The starting design is a helical minibinder of 90 residues that lays its second and third helices across strands and loops of its target, an efflux RND transporter periplasmic adaptor subunit from Prosthecochloris. All structures and effects on binding here are computed, not measured.

Target: MAVSFCLVLGACHGGGESLPSAAHDVVRAETDGVAEALQVVRPGGEDVIAVPSSAVFMRGQLEGLQVLGPDGAMSVRWVRTGSEMDGTVAVLSGLDAGEIVVVPYDPSLEEGDLVTPKQ

Starting design: MSRERLRRYLEALERLLEALRGRIDERPYRRLERDKDSVLAAIDRASSPEEERQLETSLEKQLRRIAAKAGKYAGRDASEVFERVLREAA

Modelled complex:
Amino acid sequence: MAVSFCLVLGACHGGGESLPSAAHDVVRAETDGVAEALQVVRPGGEDVIAVPSSAVFMRGQLEGLQVLGPDGAMSVRWVRTGSEMDGTVAVLSGLDAGEIVVVPYDPSLEEGDLVTPKQ
Amino acid sequence: MSRERLRRYLEALERLLEALRGRIDERPYRRLERDKDSVLAAIDRASSPEEERQLETSLEKQLRRIAAKAGKYAGRDASEVFERVLREAA
């Protein structure tokens, strides 16, 4: 670990005995991030709900999101998407503003998993 | 839930929403219609047995959510609305 290199700097210990990564001690599944679905006005005045494009996954011809409920439980939500702009995509139906989605899509999660957001 | 049963749920939900037309504010009503349209699109797009299994594991929960929202907008108990949808889908 890095503190060994303090020896360059010599007077130190062998590194982080703290957790090697951030740990969230309440739930079993962790994800890199989450995003809140935002109501935004796009150029041309269209008012849409937008999510990061990487949150959307395809299953055959179906478009889905991994939505977290208030208790952190993930469920798959089938949606209709529109145009992508600036790394976000419009969700035309299937999602409400204020809902939390997993970002990016995490194929290791299964329906019902309790998910800890890192943000 | 089978694709046939999912369609019956959808038809019952459509009747519920039509009964709510003019009884709730226009904006919540339009949101419910858009939510219903997402389910319809998923059912219409699914063309393989595997896609149908994906819908069978996830769409009931999505339909229940729409029915619960309809109940809240209409000022009714969510379980009462859900039971109505189930009876009509049976």
């Amino acid at each position: 670990m890095a503190v060994s290199f303090c020896l360059v700097l010599g007077a130190c210990h062998g590194g982080g005995e703290s957790l090697p990564s951030a740990a969230h001690d309440v739930v079993r599944a962790e994800t890199d991030g989450v995003a809140e679905a935002l109501q935004v006005v796009r150029p041309g005045g269209e008012d849409v709900i937008a999510v990061p494009s990487s949150a959307v996954f395809m299953r055959g011809q179906l478009e889905g999101l991994q939505v977290l409920g208030p208790d952190g439980a993930m469920s798959v939500r089938w949606v209709r998407t529109g145009s992508e702009m600036d790394g976000t995509v419009a969700v035309l139906s299937g999602l409400d503003a204020g809902e939390i989605v997993v970002v990016p899509y995490d194929p290791s999660l299964e329906e019902g998993d309790l998910v800890t957001p890192k943000q | 839930m089978s694709r046939e049963r999912l369609r019956r749920y959808l038809e019952a939900l459509e009747r519920l929403l039509e009964a709510l037309r003019g009884r709730i504010d226009e904006r919540p009503y339009r949101r419910l219609e858009r939510d219903k349209d997402s389910v319809l699109a998923a059912i219409d797009r699914a063309s393989s047995p595997e896609e149908e299994r994906q819908l069978e594991t996830s769409l009931e929960k999505q339909l229940r959510r729409i029915a619960a929202k309809a109940g809240k907008y209409a000022g009714r108990d969510a379980s009462e609305v859900f039971e109505r949808v189930l009876r009509e889908a049976a």

Binder residues A42, L55, S58, L59 and Q62 gather around the target's W78. Along helix 3, K61 forms a salt bridge with target E111, R65 with target D96 and E99, and K69 with D96. Each step mutates the baseline, the best binder so far.

## Step 1: E51→L and Q54→E

In helix 3, E51 only grazes target residues 59 to 62, while Q54 rests against target R59. My read on the pair is a predicted gain in affinity, and it becomes the baseline. L51 now lies against R59, and E54 forms a salt bridge with it. Arginine offers both a greasy stem and a charged tip, so either mutation could be responsible.

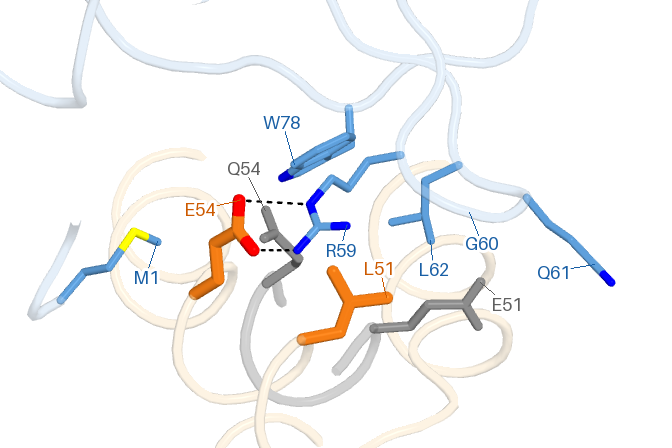
E51→L and Q54→E near target R59, L62 and W78, with old side chains gray, new ones orange and target residues blue. Dashes in these pictures mark polar contacts in a single prediction; the discussion ignores those that don't recur across predictions.

## Step 2: A41→H

A41, in helix 2, has no consistent partner on the target. With histidine, the modelled interaction gains strength over the baseline, and the mutation is kept. H41 reaches target R80, probably covering surface that alanine cannot, and binder R45 gains a hydrogen bond to target Q61.

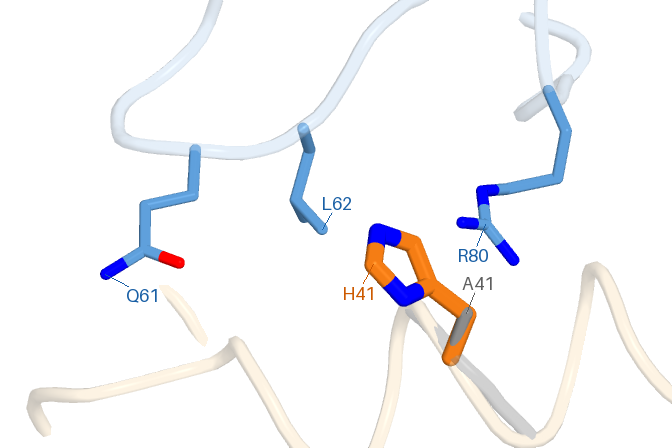
A41→H with target Q61, L62 and R80.

## Step 3: A42→G

The methyl group of A42 nestles against target L62 and W78. The predicted effect of removing it is unfavorable for binding, so alanine stays. Glycine only brushes L62, likely leaving a gap and perhaps loosening helix 2.

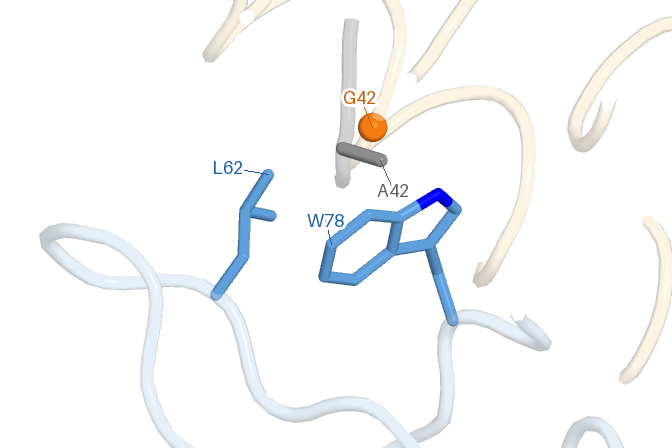
A42→G beside target L62 and W78.

## Step 4: R45→K and L55→A

R45 lies against target Q61 and L62, hydrogen bonding to Q61, and L55 touches target L62 and W78. This variant is expected to keep the baseline's affinity, and is not adopted. K45 retains both neighbors without the hydrogen bond, and A55 still meets W78. Neither that bond nor leucine's full bulk seems essential.

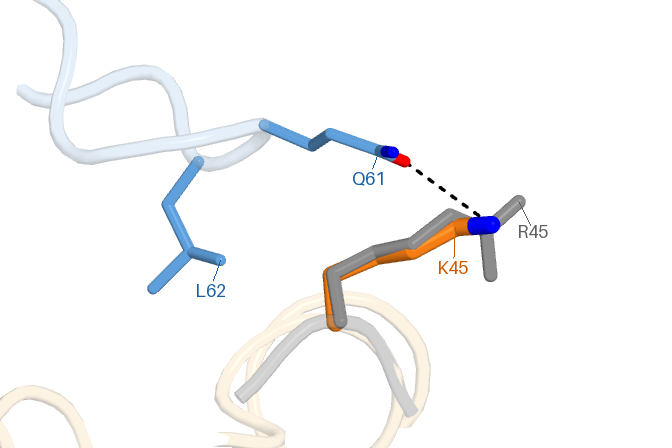
R45→K beside target Q61 and L62.

## Step 5: E54→R

This mutation reverses the charge of the residue paired with target R59. I read the prediction as a loss in affinity, so E54 stays. R54 finds no lasting contact, and binder R45 no longer leans on target Q61. Trading a salt bridge for like charges is the probable cause.

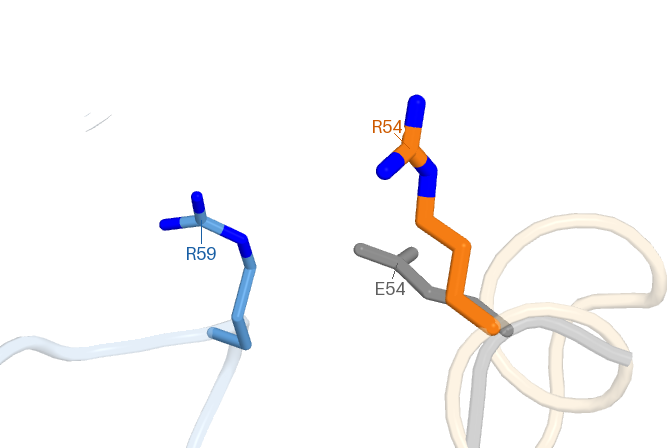
E54→R with target R59.

## Step 6: L59→S

L59, in helix 3, presses against target W78. With serine, the computed interaction is weaker than the baseline's, and leucine is retained. S59 hardly reaches the ring. Although binder L51 now touches W78, that apparently cannot replace the lost hydrophobic cover.

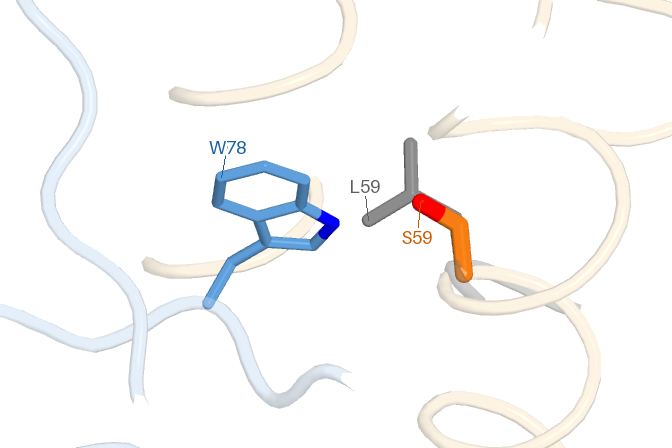
L59→S beside target W78.

## Step 7: R65→Q

R65 bridges to target D96 and E99 while lying against the similarly charged target R77. Glutamine is predicted to be unfavorable for binding and is dropped. Q65 hydrogen bonds to R77 but forfeits the salt bridges, which seem to outweigh any repulsion between the arginines.

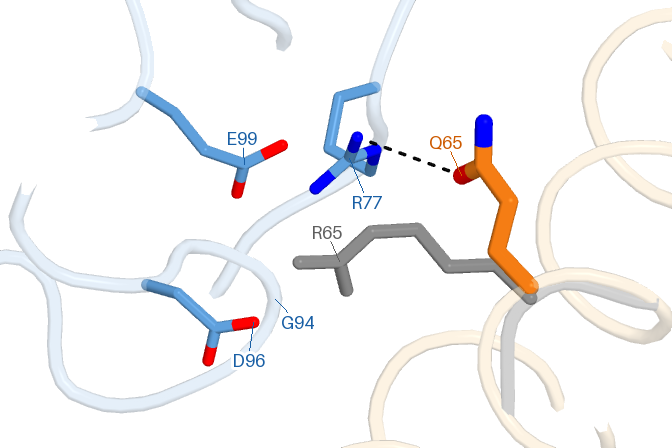
R65→Q among target R77, D96 and E99.

## Step 8: H41→Q and S58→I

H41 rests on target R80, while S58 touches target V76 and hydrogen bonds to W78. The variant is expected to lose a great deal of affinity, and the baseline stands. The binder can no longer be placed reliably, so contacts cannot explain the result. Isoleucine adds bulk and lacks a hydroxyl, but its effect cannot be separated from that of Q41.

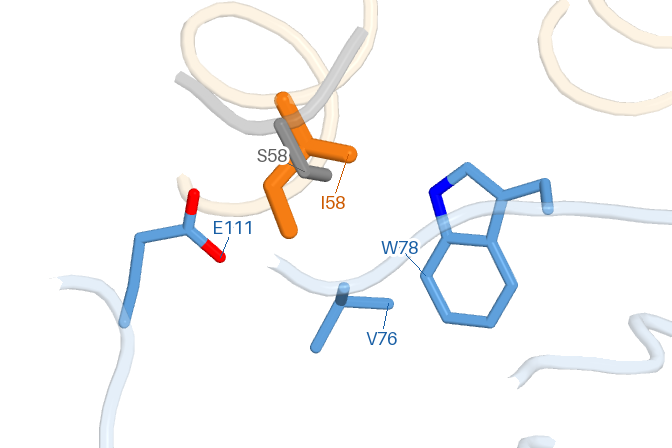
S58→I with target V76, W78 and E111.

## Step 9: S38→H and R65→L

S38 hydrogen bonds to target S93, and R65 pairs with target D96 and E99. My read is a predicted loss in affinity, so neither is kept. H38 moves to target V79 and R80, bonding to the V79 backbone, while L65 only skims target R77. Binder H41, A42 and R45 also shed contacts. The missing salt bridges probably hurt, as in step 7, though H38 may contribute.

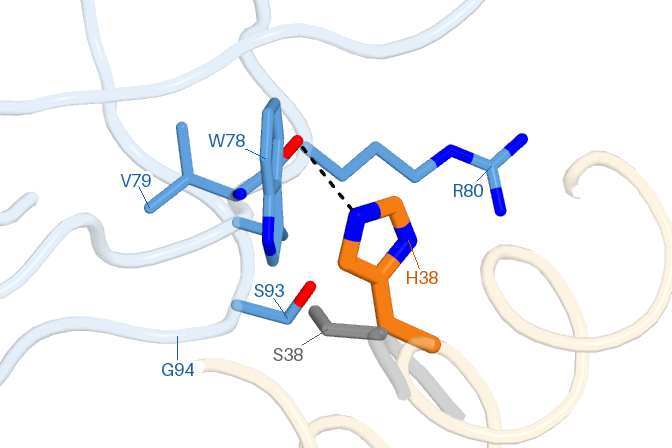
S38→H near target V79, R80 and S93.

## Step 10: A42→N

A larger, polar side chain replaces the alanine against target L62 and W78. The modelled interaction loses much of its strength, and A42 remains. N42 touches L62 but not W78, while binder R45 loses target L62 and binder S58 loses target V76. An amide probably fits badly in this tight, nonpolar spot.

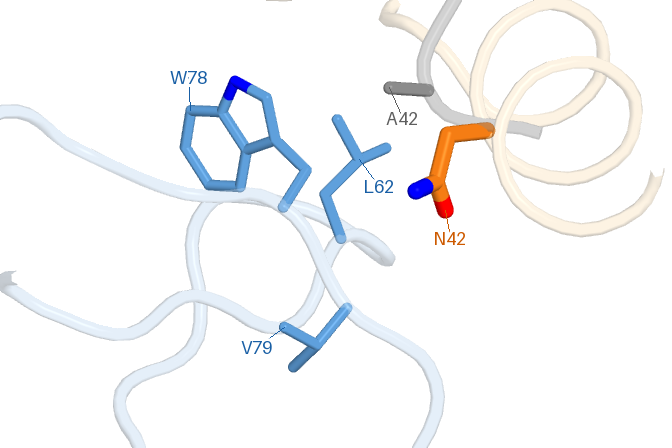
A42→N with target L62, W78 and V79.

## Step 11: K61→E

K61 makes a hydrogen bond to target S75 and a salt bridge to target E111. The computed effect of reversing its charge is unfavorable for binding, so lysine stays. E61 holds neither partner, the binder shifts, and its A42 parts from target W78. Repulsion from E111 is a plausible cause.

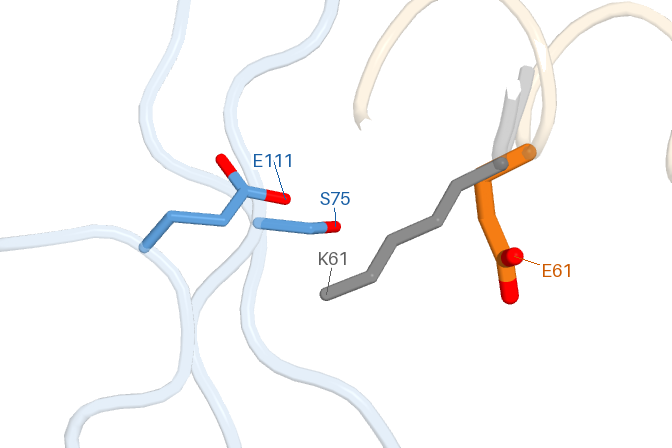
K61→E with target S75 and E111.

## Step 12: S58→T

S58, which touches target V76 and hydrogen bonds to W78, receives an extra methyl group. The variant is expected to gain affinity and becomes the baseline. T58 preserves the hydrogen bond and sits against target E111 instead of V76, while binder L51 reaches W78. Threonine seems to improve the fit without giving up the hydroxyl.

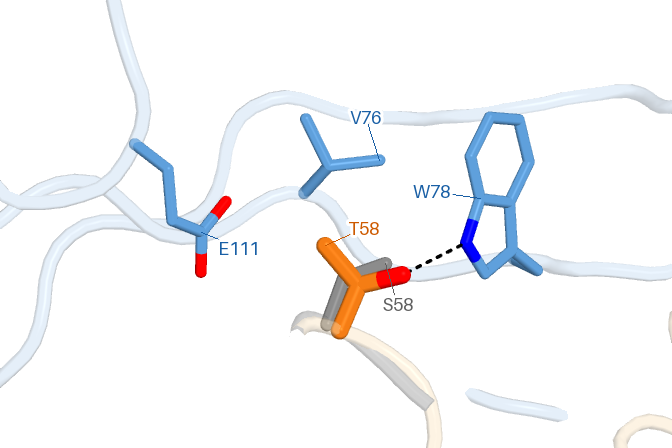
S58→T among target V76, W78 and E111.

## Step 13: R34→L

R34, in helix 2, makes only glancing contact with target L92 and S93. I read no real difference in predicted affinity, and the baseline is unchanged. L34 is just as peripheral, which likely explains the result, although binder Q62 loses its packing against target W78.

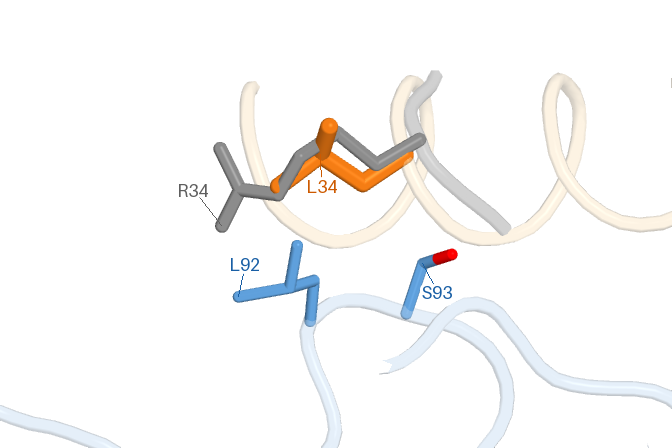
R34→L near target L92 and S93.

## Step 14: H41→K and A42→V

H41 contacts target R80, and its neighbor A42 meets target L62 and W78. The modelled interaction is far weaker than the baseline's, and both mutations are discarded. K41 brings a positive charge close to R80. V42 keeps alanine's partners, but binder L51 loses W78. Repulsion, crowding or both could be at work.

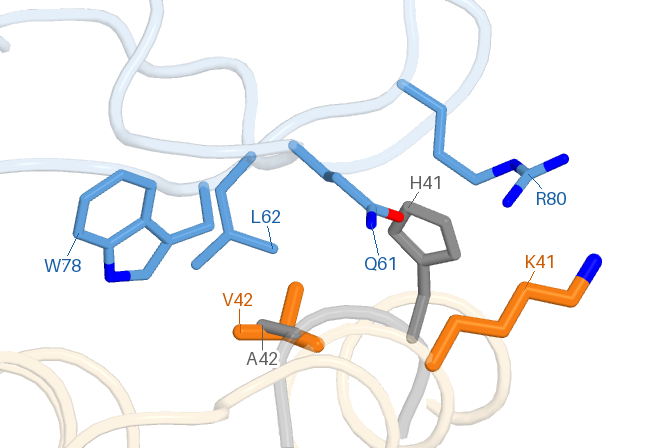
H41→K and A42→V with target L62, W78 and R80.

## Step 15: R34→L and E60→P

R34 skims target L92 and S93, and E60, in helix 3, makes no regular contact. The predicted effect is neutral for binding, and the pair is not carried forward. Neither new residue engages the target further. Proline usually strains a helix, so this result says little about whether the fold would stay stable.

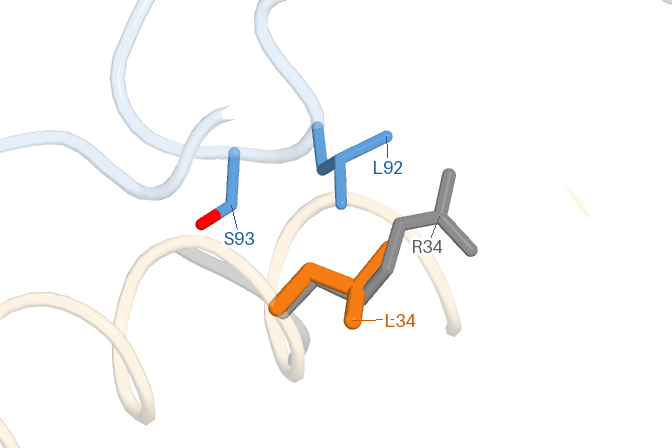
R34→L beside target L92 and S93.

## Step 16: L55→M and K69→Y

L55 touches target L62 and W78, while K69 lies against target D96 in a salt bridge. The variant is expected to lose affinity and is set aside. M55 keeps only L62, and Y69 has no stable partner, although binder R31 takes up D96. Since step 4 tolerates alanine at 55, the lost lysine is a suspect, but that alanine still touches W78, so M55 may matter too.

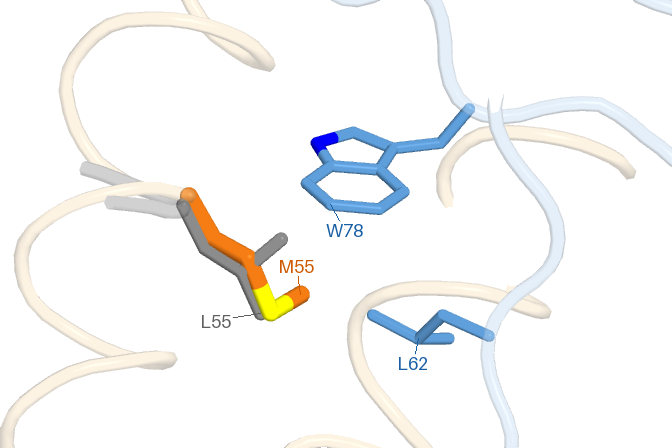
L55→M beside target L62 and W78.

## Step 17: S38→T

The hydroxyl of S38 bonds to target S93. My read on threonine is essentially unchanged predicted affinity, so serine stays. T38 keeps the bond and adds contact with target V79 and R80, while binder A42 loses target W78. These changes may cancel out.

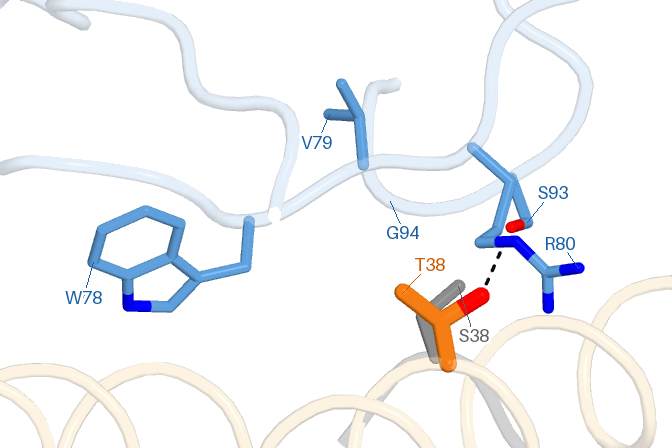
S38→T with target V79, R80 and S93.

## Step 18: R34→L and K72→R

R34 sits at the fringe of target L92 and S93, and K72, in helix 3, has no settled contact. The computed interaction keeps the strength of the baseline, which is retained. L34 remains marginal and R72 finds no partner, so both appear to lie outside the working interface.

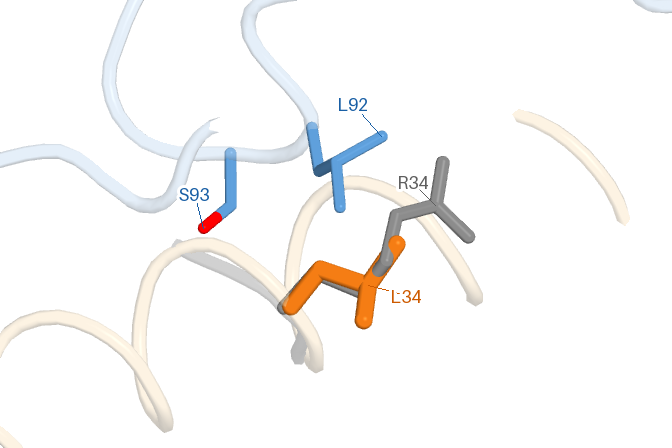
R34→L with target L92 and S93.

## Step 19: R34→A

This mutation trims the long side chain that brushes target L92 and S93. The variant is expected to match the baseline's affinity and is not adopted. A34 makes the same faint contacts, suggesting that neither size nor charge matters much here.

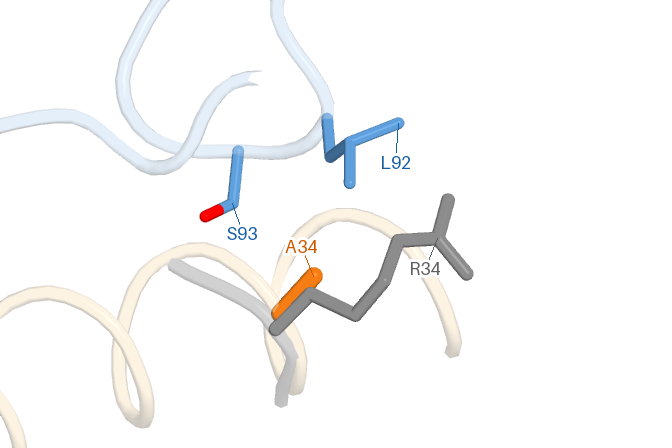
R34→A near target L92 and S93.

## What the target wants

The best design is the baseline from step 12, carrying A41→H, E51→L, Q54→E and S58→T. It is predicted to bind far better than the start, with a confidently modelled interface.

Final design: MSRERLRRYLEALERLLEALRGRIDERPYRRLERDKDSVLHAIDRASSPELERELETTLEKQLRRIAAKAGKYAGRDASEVFERVLREAA

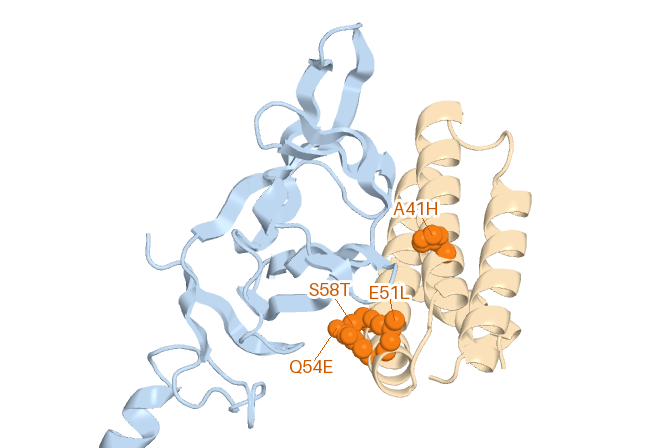
The final complex, with the target pale blue, the binder pale orange and the side chains that differ from the start as orange spheres.

The predictions favor a close fit around target W78 and L62: alanine at binder position 42, leucine at 59, nonpolar residues at 51 and 55, and threonine at 58 to hydrogen bond with W78. Binder Q62 bonds to the W78 backbone but is untested.

Around that center they favor complementary charges, with binder E54 facing target R59, K61 facing target E111, and R65 facing target D96 and E99, possibly helped by K69. Histidine suits binder position 41 beside target R80, and a small hydroxyl side chain suits 38 beside target S93. Binder positions 34, 60 and 72 show little influence.

The predictions argue against shrinking or enlarging the binder's A42, putting a small polar residue at 59, reversing the charge at 54 or 61, or removing it at 65. Lysine at 41 and isoleucine at 58 also warrant caution, though each is seen only alongside another mutation.